Mutating a minibinder against a DUF2281 domain-containing protein

The target is a DUF2281 domain-containing protein from Burkholderiaceae.

Target sequence: MQADNRDAYLDKINNGTKQDLDSFLTFFLSECPASMVPSKEEVRRWAEALEARGPEFASDAKAYREWCD

Starting binder sequence: PSLFEKVVAEIRRRGVELSPEVLEEMREEGEEYMEAAKEAGFSERQQMGYFFGGNYVVLKNALAAETDPEKRRALEEAIEVVKEVAKAQ

Co-folded model of the target and the binder:
Amino acid sequence: MQADNRDAYLDKINNGTKQDLDSFLTFFLSECPASMVPSKEEVRRWAEALEARGPEFASDAKAYREWCD
Amino acid sequence: PSLFEKVVAEIRRRGVELSPEVLEEMREEGEEYMEAAKEAGFSERQQMGYFFGGNYVVLKNALAAETDPEKRRALEEAIEVVKEVAKAQ
Repeated sequence: MQADNRDAYLDKINNGTKQDLDSFLTFFLSECPASMVPSKEEVRRWAEALEARGPEFASDAKAYREWCD
Repeated sequence: PSLFEKVVAEIRRRGVELSPEVLEEMREEGEEYMEAAKEAGFSERQQMGYFFGGNYVVLKNALAAETDPEKRRALEEAIEVVKEVAKAQ
């Protein structure tokens, strides 16, 4: 069985407050150099994790999915 | 110097004063985000993004809780420092 390295960073996504995650999203989509942004596949997994948290995160998840398009 | 040392040096160069508590939170959260990215197998550049993202989150939280106009200005300037140091890497 192979542990998926992606799980470690999802702990931050799964446990962060909405304010933390909104700030984190703003940084990556608006502020940081493009070379520092995670791959689209990793951002898609962020969106999936946010959808699983519940409806209060649905707008964040939508923003991430739209970035991946 | 470390990424955090670069951020602190620029904050000091601009004469921006942050509480020791905020600085320690920036370091702790930045390192936690960066370590999570490293464990996920992200590139070194992406790990830097996670570090600066952690600094950004701490500063935005501190700004949201702060009501003193002078302290709010210092936090806003520190946010600009983080963005500029990230661009310089």

Every structure and every effect on binding described here is computed rather than measured in an experiment.

1. R45F replaces Arg45 in the binder's third helix, which hydrogen-bonds to target Ser35. Is this mutation bad news for binding? Result: No, it is predicted to be neither good nor bad, and it is not kept. Phe45 rests against target Ser35 and Met36, and binder Ala86 now meets target Pro33. The added nonpolar contact may roughly repay the lost hydrogen bond.

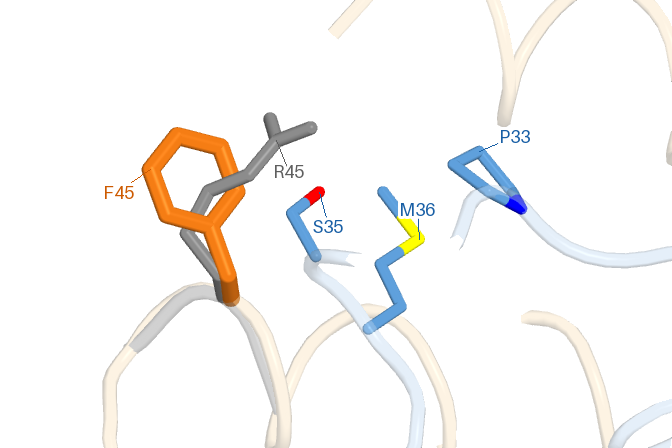
R45F, with the old side chain in gray, the new one in orange, and target Pro33, Ser35 and Met36 in blue. Here and below, any dashes link polar atoms that lie close in one sampled model; a bond that most other predictions lack is treated as absent in the text.

2. G49W puts a large ring in place of Gly49, in the binder's third helix, which only grazes target Phe27, Phe28 and Met36. What is the likely effect? Result: A predicted loss in binding, so Gly49 stays. Trp49 reaches target Phe27, Cys32, Pro33 and Met36, but binder Phe42, Arg45 and Gln46 lose contacts with target Tyr9, Ser35 and Pro38, respectively. The ring probably makes room for itself at its neighbors' expense.

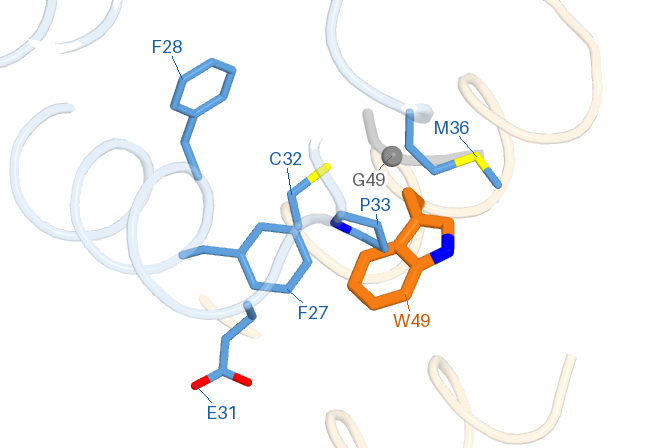
G49W beside target Phe27, Phe28, Cys32, Pro33 and Met36.

3. G54I changes Gly54, a third-helix binder residue with no lasting contact with the target. Does it make the binder less effective? Result: No, more effective in the prediction, and this becomes the best design so far. Ile54 lies against target Lys12, whose long side chain offers a nonpolar surface. Binder Tyr33 leaves target Phe24 for Tyr9 and the Lys12 backbone, while binder Glu32 loses its salt bridge to that lysine. Filling an empty space seems to outweigh the losses.

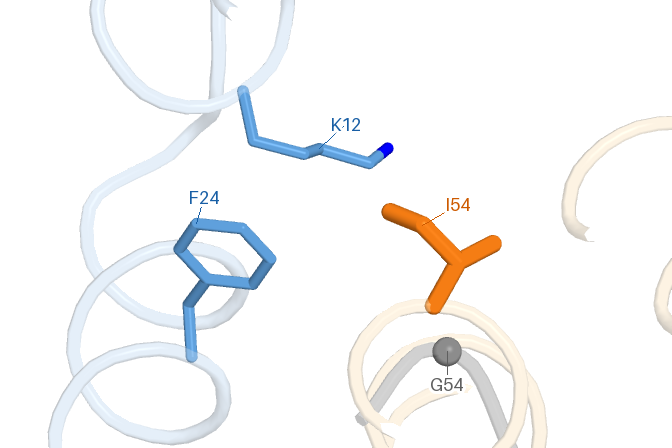
G54I with target Lys12 and Phe24.

4. Y50F removes the hydroxyl from binder Tyr50, which projects from the third helix among target Tyr9, Phe24, Pro38 and Trp46. Is that bad news for binding? Result: No, the prediction is good news, and Y50F joins G54I. Phe50 keeps the same partners, and binder Glu29 picks up a salt bridge to target Lys12. Burying a hydroxyl without a hydrogen-bond partner is costly, so this largely nonpolar pocket probably prefers a bare ring.

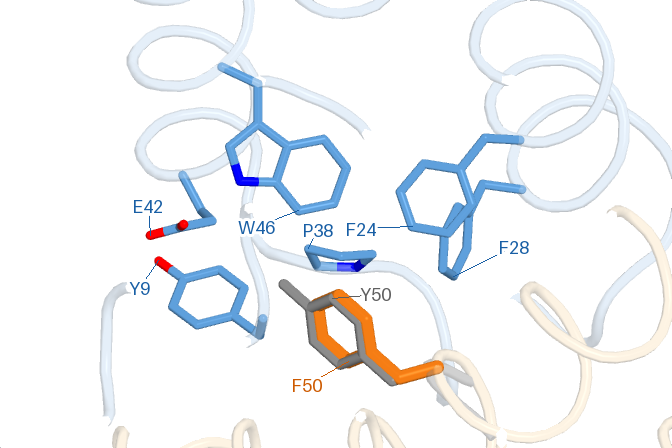
Y50F among target Tyr9, Phe24, Pro38 and Trp46.

5. Y33W enlarges Tyr33 in the binder's second helix, which touches target Tyr9, Asp11 and Lys12 and hydrogen-bonds to the backbone at Asp11 and Lys12. What is likely to happen? Result: A large loss in predicted binding, and Tyr33 stays. Trp33 still touches target Tyr9 and Asp11 but makes no such bonds, and target Lys12 parts from binder Glu29 and Ile54. The bigger ring may disturb the whole arrangement around that lysine.

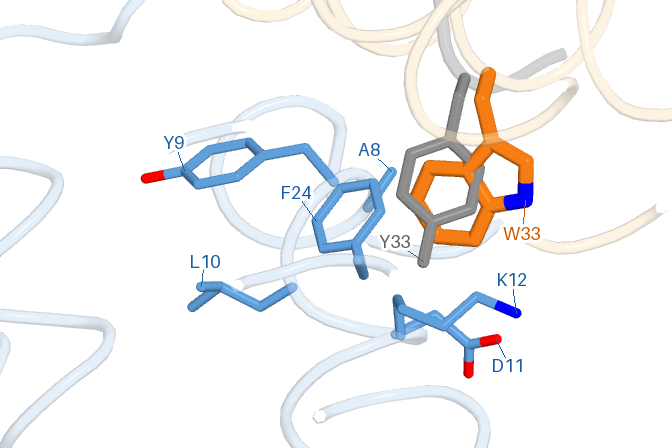
Y33W near target Tyr9, Asp11 and Lys12.

6. G49W is now tried on the G54I/Y50F design, where binder Gly49 still only skims target Phe27, Phe28 and Met36. Does it render this binder less effective? Result: Yes, it is predicted to be far less effective, and the mutation is dropped. Trp49 meets target Phe24, Phe27, Phe28, Cys32, Met36 and Trp46, while binder Glu29, Tyr33 and Arg45 each lose a partner. It may act as a wedge, touching a great deal while spoiling the wider fit.

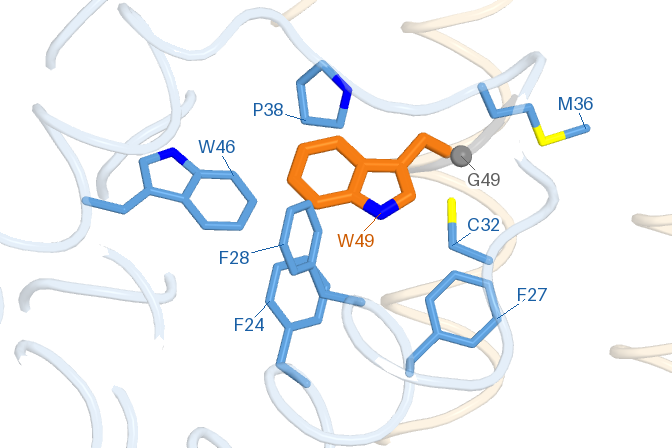
G49W with target Phe24, Phe27, Phe28, Cys32, Met36 and Trp46.

7. G53A adds a methyl group to binder Gly53, in the third helix, which lightly brushes target Phe24 and Phe27. Is this bad news for binding? Result: No, it is good news for predicted binding, and the best design so far becomes Y50F/G53A/G54I. Ala53 nestles against target Phe24, Phe27 and Phe28, and binder Phe50 also reaches target Phe28, although some peripheral contacts lapse. The methyl probably fills a small hollow, and alanine also favors a helix more than glycine does.

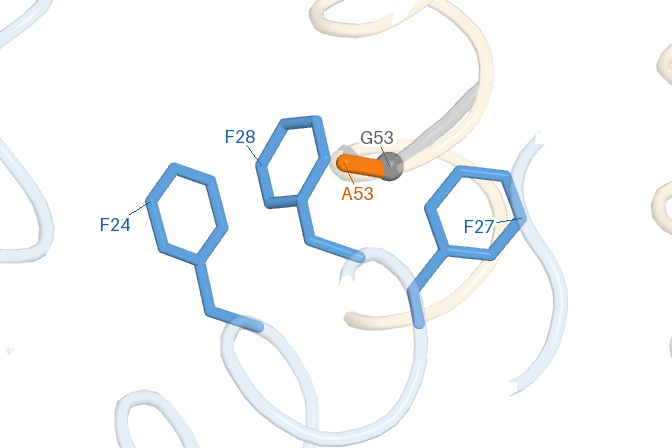
G53A facing target Phe24, Phe27 and Phe28.

8. E39Q removes the charge from Glu39 in the binder's second helix, which scarcely reaches target Asn5 and Arg6. What is the likely effect? Result: No real change in computed binding, so Glu39 remains. Gln39 is just as loosely associated with those residues, which suggests that the charge at this edge matters little.

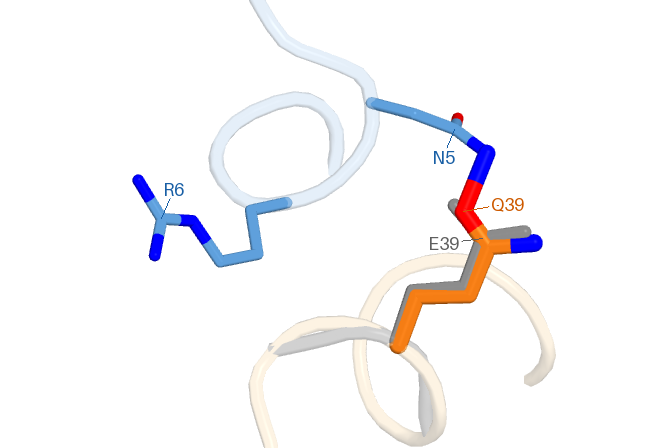
E39Q near target Asn5 and Arg6.

9. G49E introduces an acid at binder Gly49, which has only faint contact with target Phe27, Phe28, Cys32 and Met36. Does it make the binder less effective? Result: Yes, predicted binding is much weaker, and Gly49 stays. Glu49 presses on target Met36, but binder Met48 and Gln89 lose that residue, and binder Gln46 loses its hydrogen bond to the backbone of target Val37. Both the added bulk and a charge in oily surroundings are plausible causes.

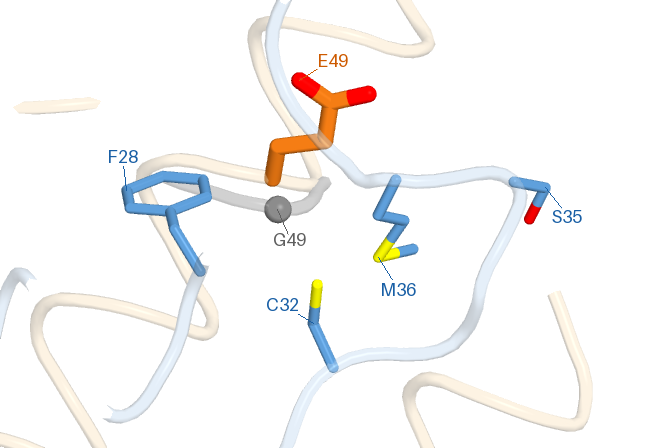
G49E beside target Phe28, Cys32, Ser35 and Met36.

10. Y33M puts a flexible chain in place of binder Tyr33, which lies along target Tyr9, Asp11 and Lys12 and hydrogen-bonds to their backbone. Is that bad news? Result: No, predicted binding is about the same, and the mutation is not adopted. Met33 retains only the contact with target Tyr9. The hydrogen bonds therefore look dispensable, and the loss with tryptophan in round 5 more likely reflects its size or shape.

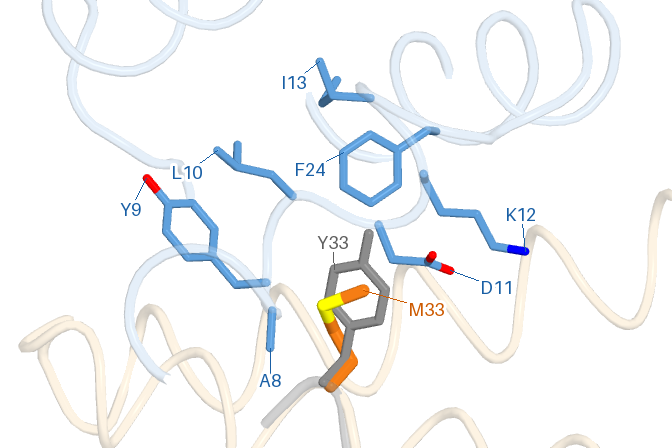
Y33M with target Tyr9, Asp11 and Lys12.

11. F42K alters Phe42, in the loop between the binder's second and third helices, which leans on target Tyr9 and Glu42. What effect should we expect? Result: A predicted loss in binding, so Phe42 is retained. Lys42 touches and hydrogen-bonds to target Tyr9 and forms a salt bridge with target Glu42, but it also sits near the target's own Arg45. Repulsion between these positive charges, together with the missing ring, may outweigh the new bonds.

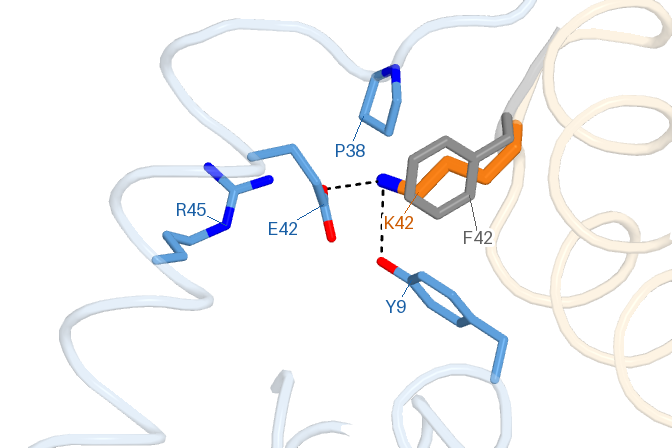
F42K with target Tyr9, Pro38, Glu42 and Arg45.

12. N61S shortens Asn61 in the binder's third helix, which hydrogen-bonds to target Gln19 and Asp20. Does the binder become less effective? Result: No, it is predicted to be equally effective, and Asn61 is left in place. Ser61 hardly reaches either residue. These hydrogen bonds may be worth little because water can satisfy the same groups.

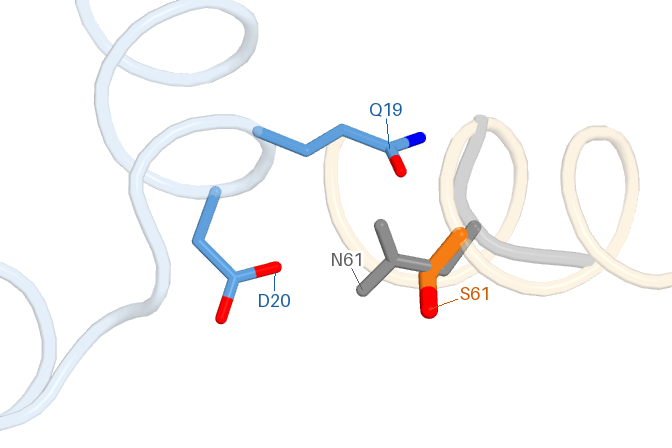
N61S near target Gln19 and Asp20.

13. K60L swaps binder Lys60, which rests against target Ser23 from the third helix, for a nonpolar residue. Is this bad news for binding? Result: Yes, very bad news in the prediction, and it is discarded. Leu60 only grazes target Gln19 and Ser23, and farther away binder Glu29 and Tyr33 lose their polar bonds to target Lys12. Leucine may suit this polar patch poorly, though the contacts do not readily explain so large a loss.

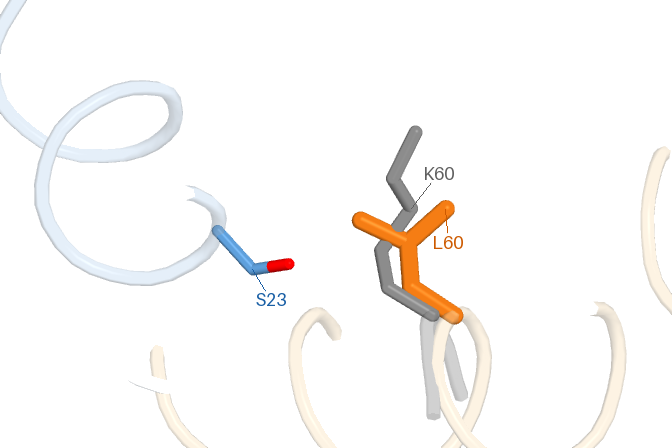
K60L beside target Ser23.

14. A36E places an acid at Ala36 in the binder's second helix, which sits against target Ala8 and Tyr9. What is the likely effect? Result: Weaker predicted binding, so Ala36 stays. Glu36 holds on to target Tyr9 but loses Ala8, while binder Gln46 gains contact with target Pro38. A long, charged side chain probably fits this close approach less well than a methyl group.

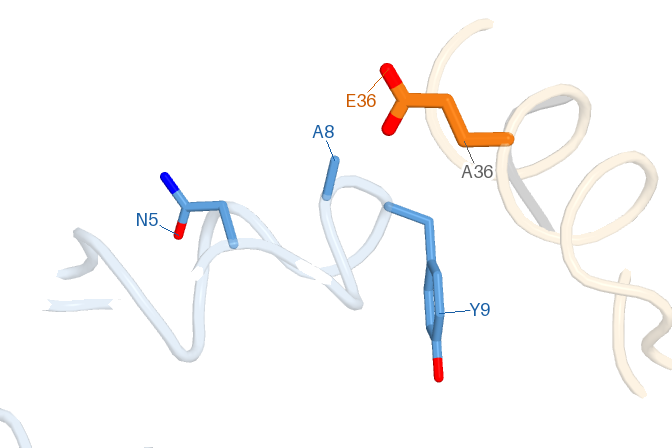
A36E with target Asn5, Ala8 and Tyr9.

15. K60T puts a short, polar residue in place of binder Lys60, the neighbor of target Ser23. Does it render the binder less effective? Result: No, computed binding is about equal, and Lys60 is kept. Thr60 hydrogen-bonds to target Ser23, and binder Glu39, Ala40 and Tyr56 pick up target Asn5, Arg6 and Thr26, respectively. Taken with round 13, this suggests that polarity matters more here than positive charge.

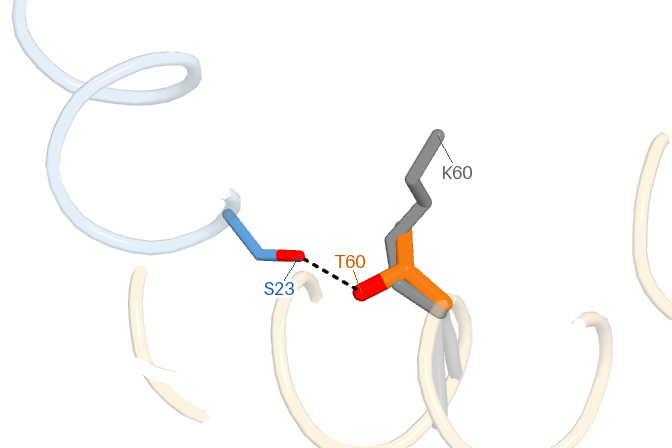
K60T beside target Ser23.

16. A53L enlarges binder Ala53, which is tucked against target Phe24, Phe27 and Phe28. Is that bad news for binding? Result: Yes, predicted binding falls steeply, and Ala53 stays. Leu53 touches the same rings, but binder Phe50 loses target Phe24, and binder Glu29 and Tyr33 lose target Lys12 and Asp11, respectively. The hollow seems to have room for a methyl group but not for leucine.

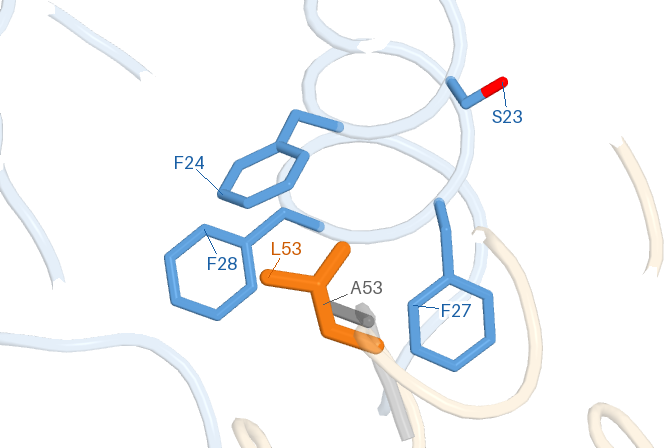
A53L facing target Phe24, Phe27 and Phe28.

17. F42L trades the ring of binder Phe42, which contacts target Tyr9 and Glu42, for a branched nonpolar chain. What is likely to follow? Result: A loss in modelled binding, and the mutation is set aside. Leu42 keeps target Tyr9 but not Glu42, and binder Glu29 and Tyr33 lose their polar bonds to target Lys12. Being hydrophobic is apparently not enough, and the ring's reach or flat face may matter.

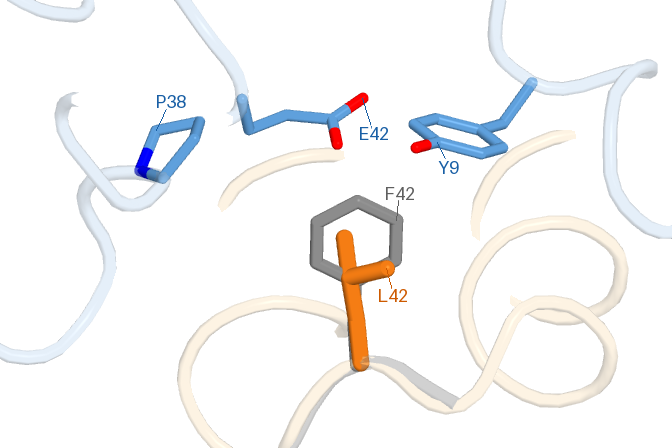
F42L near target Tyr9, Pro38 and Glu42.

18. Q46I replaces Gln46 in the binder's third helix, which hydrogen-bonds to the backbone of target Val37. Does it make the binder less effective? Result: No, about equally effective by prediction, so Gln46 remains. Ile46 lies along target Met36, Val37 and Pro38. As in round 1, nonpolar contact seems to stand in for a hydrogen bond without a net gain.

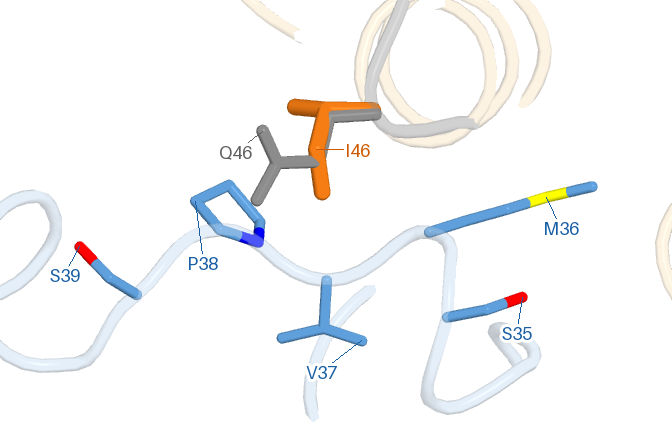
Q46I alongside target Met36, Val37 and Pro38.

19. F42V puts a small, branched residue where binder Phe42 meets target Tyr9 and Glu42. What is the likely effect? Result: A predicted loss in binding, and Phe42 stays. Val42 makes only slight contact with target Tyr9, although binder Ala37 now touches that tyrosine. Valine is probably too short to cover the surface that the ring does.

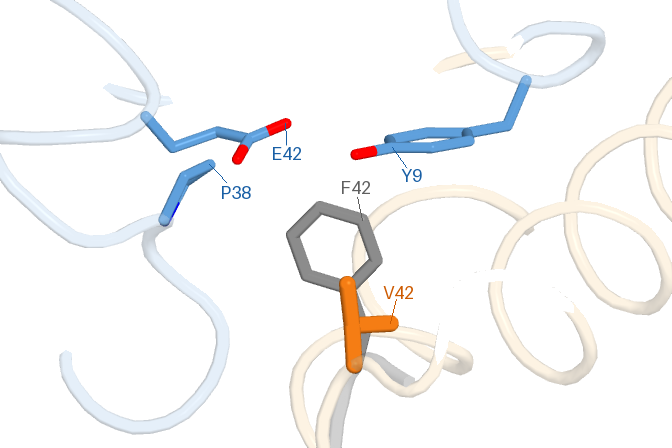
F42V with target Tyr9, Pro38 and Glu42.

The best design overall is Y50F/G53A/G54I. It is predicted to bind far better than the starting design, and its interface is modelled with confidence.

Final binder sequence: PSLFEKVVAEIRRRGVELSPEVLEEMREEGEEYMEAAKEAGFSERQQMGFFFAINYVVLKNALAAETDPEKRRALEEAIEVVKEVAKAQ

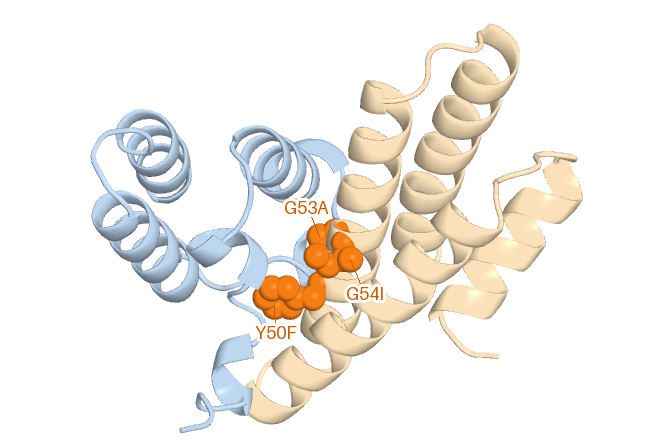
The whole final complex, with the target in pale blue, the binder in pale orange and the Y50F/G53A/G54I side chains as orange spheres.

The predictions favor a binder whose third helix fits closely against the target's aromatic patch of Tyr9, Phe24, Phe27, Phe28 and Trp46. On the binder, that means a ring without a hydroxyl at position 50, a methyl group at 53, a nonpolar side chain such as isoleucine at 54 to meet target Lys12, and glycine at 49. Binder Met48, Phe52, Tyr56 and Val57 extend this surface, and binder Lys83 pairs with target Glu31, but no round tests them.

Around this core, the predictions favor phenylalanine at binder position 42, a small residue at 36, tyrosine or methionine at 33, and a polar residue at 60. Binder positions 39, 45, 46 and 61 tolerate the mutations tried, which suggests that individual hydrogen bonds at the rim count for less than the fit of the core. The changes to avoid are added bulk at 33, 49 or 53, charge at 36, 42 or 49, a smaller aliphatic residue at 42, and leucine at 60.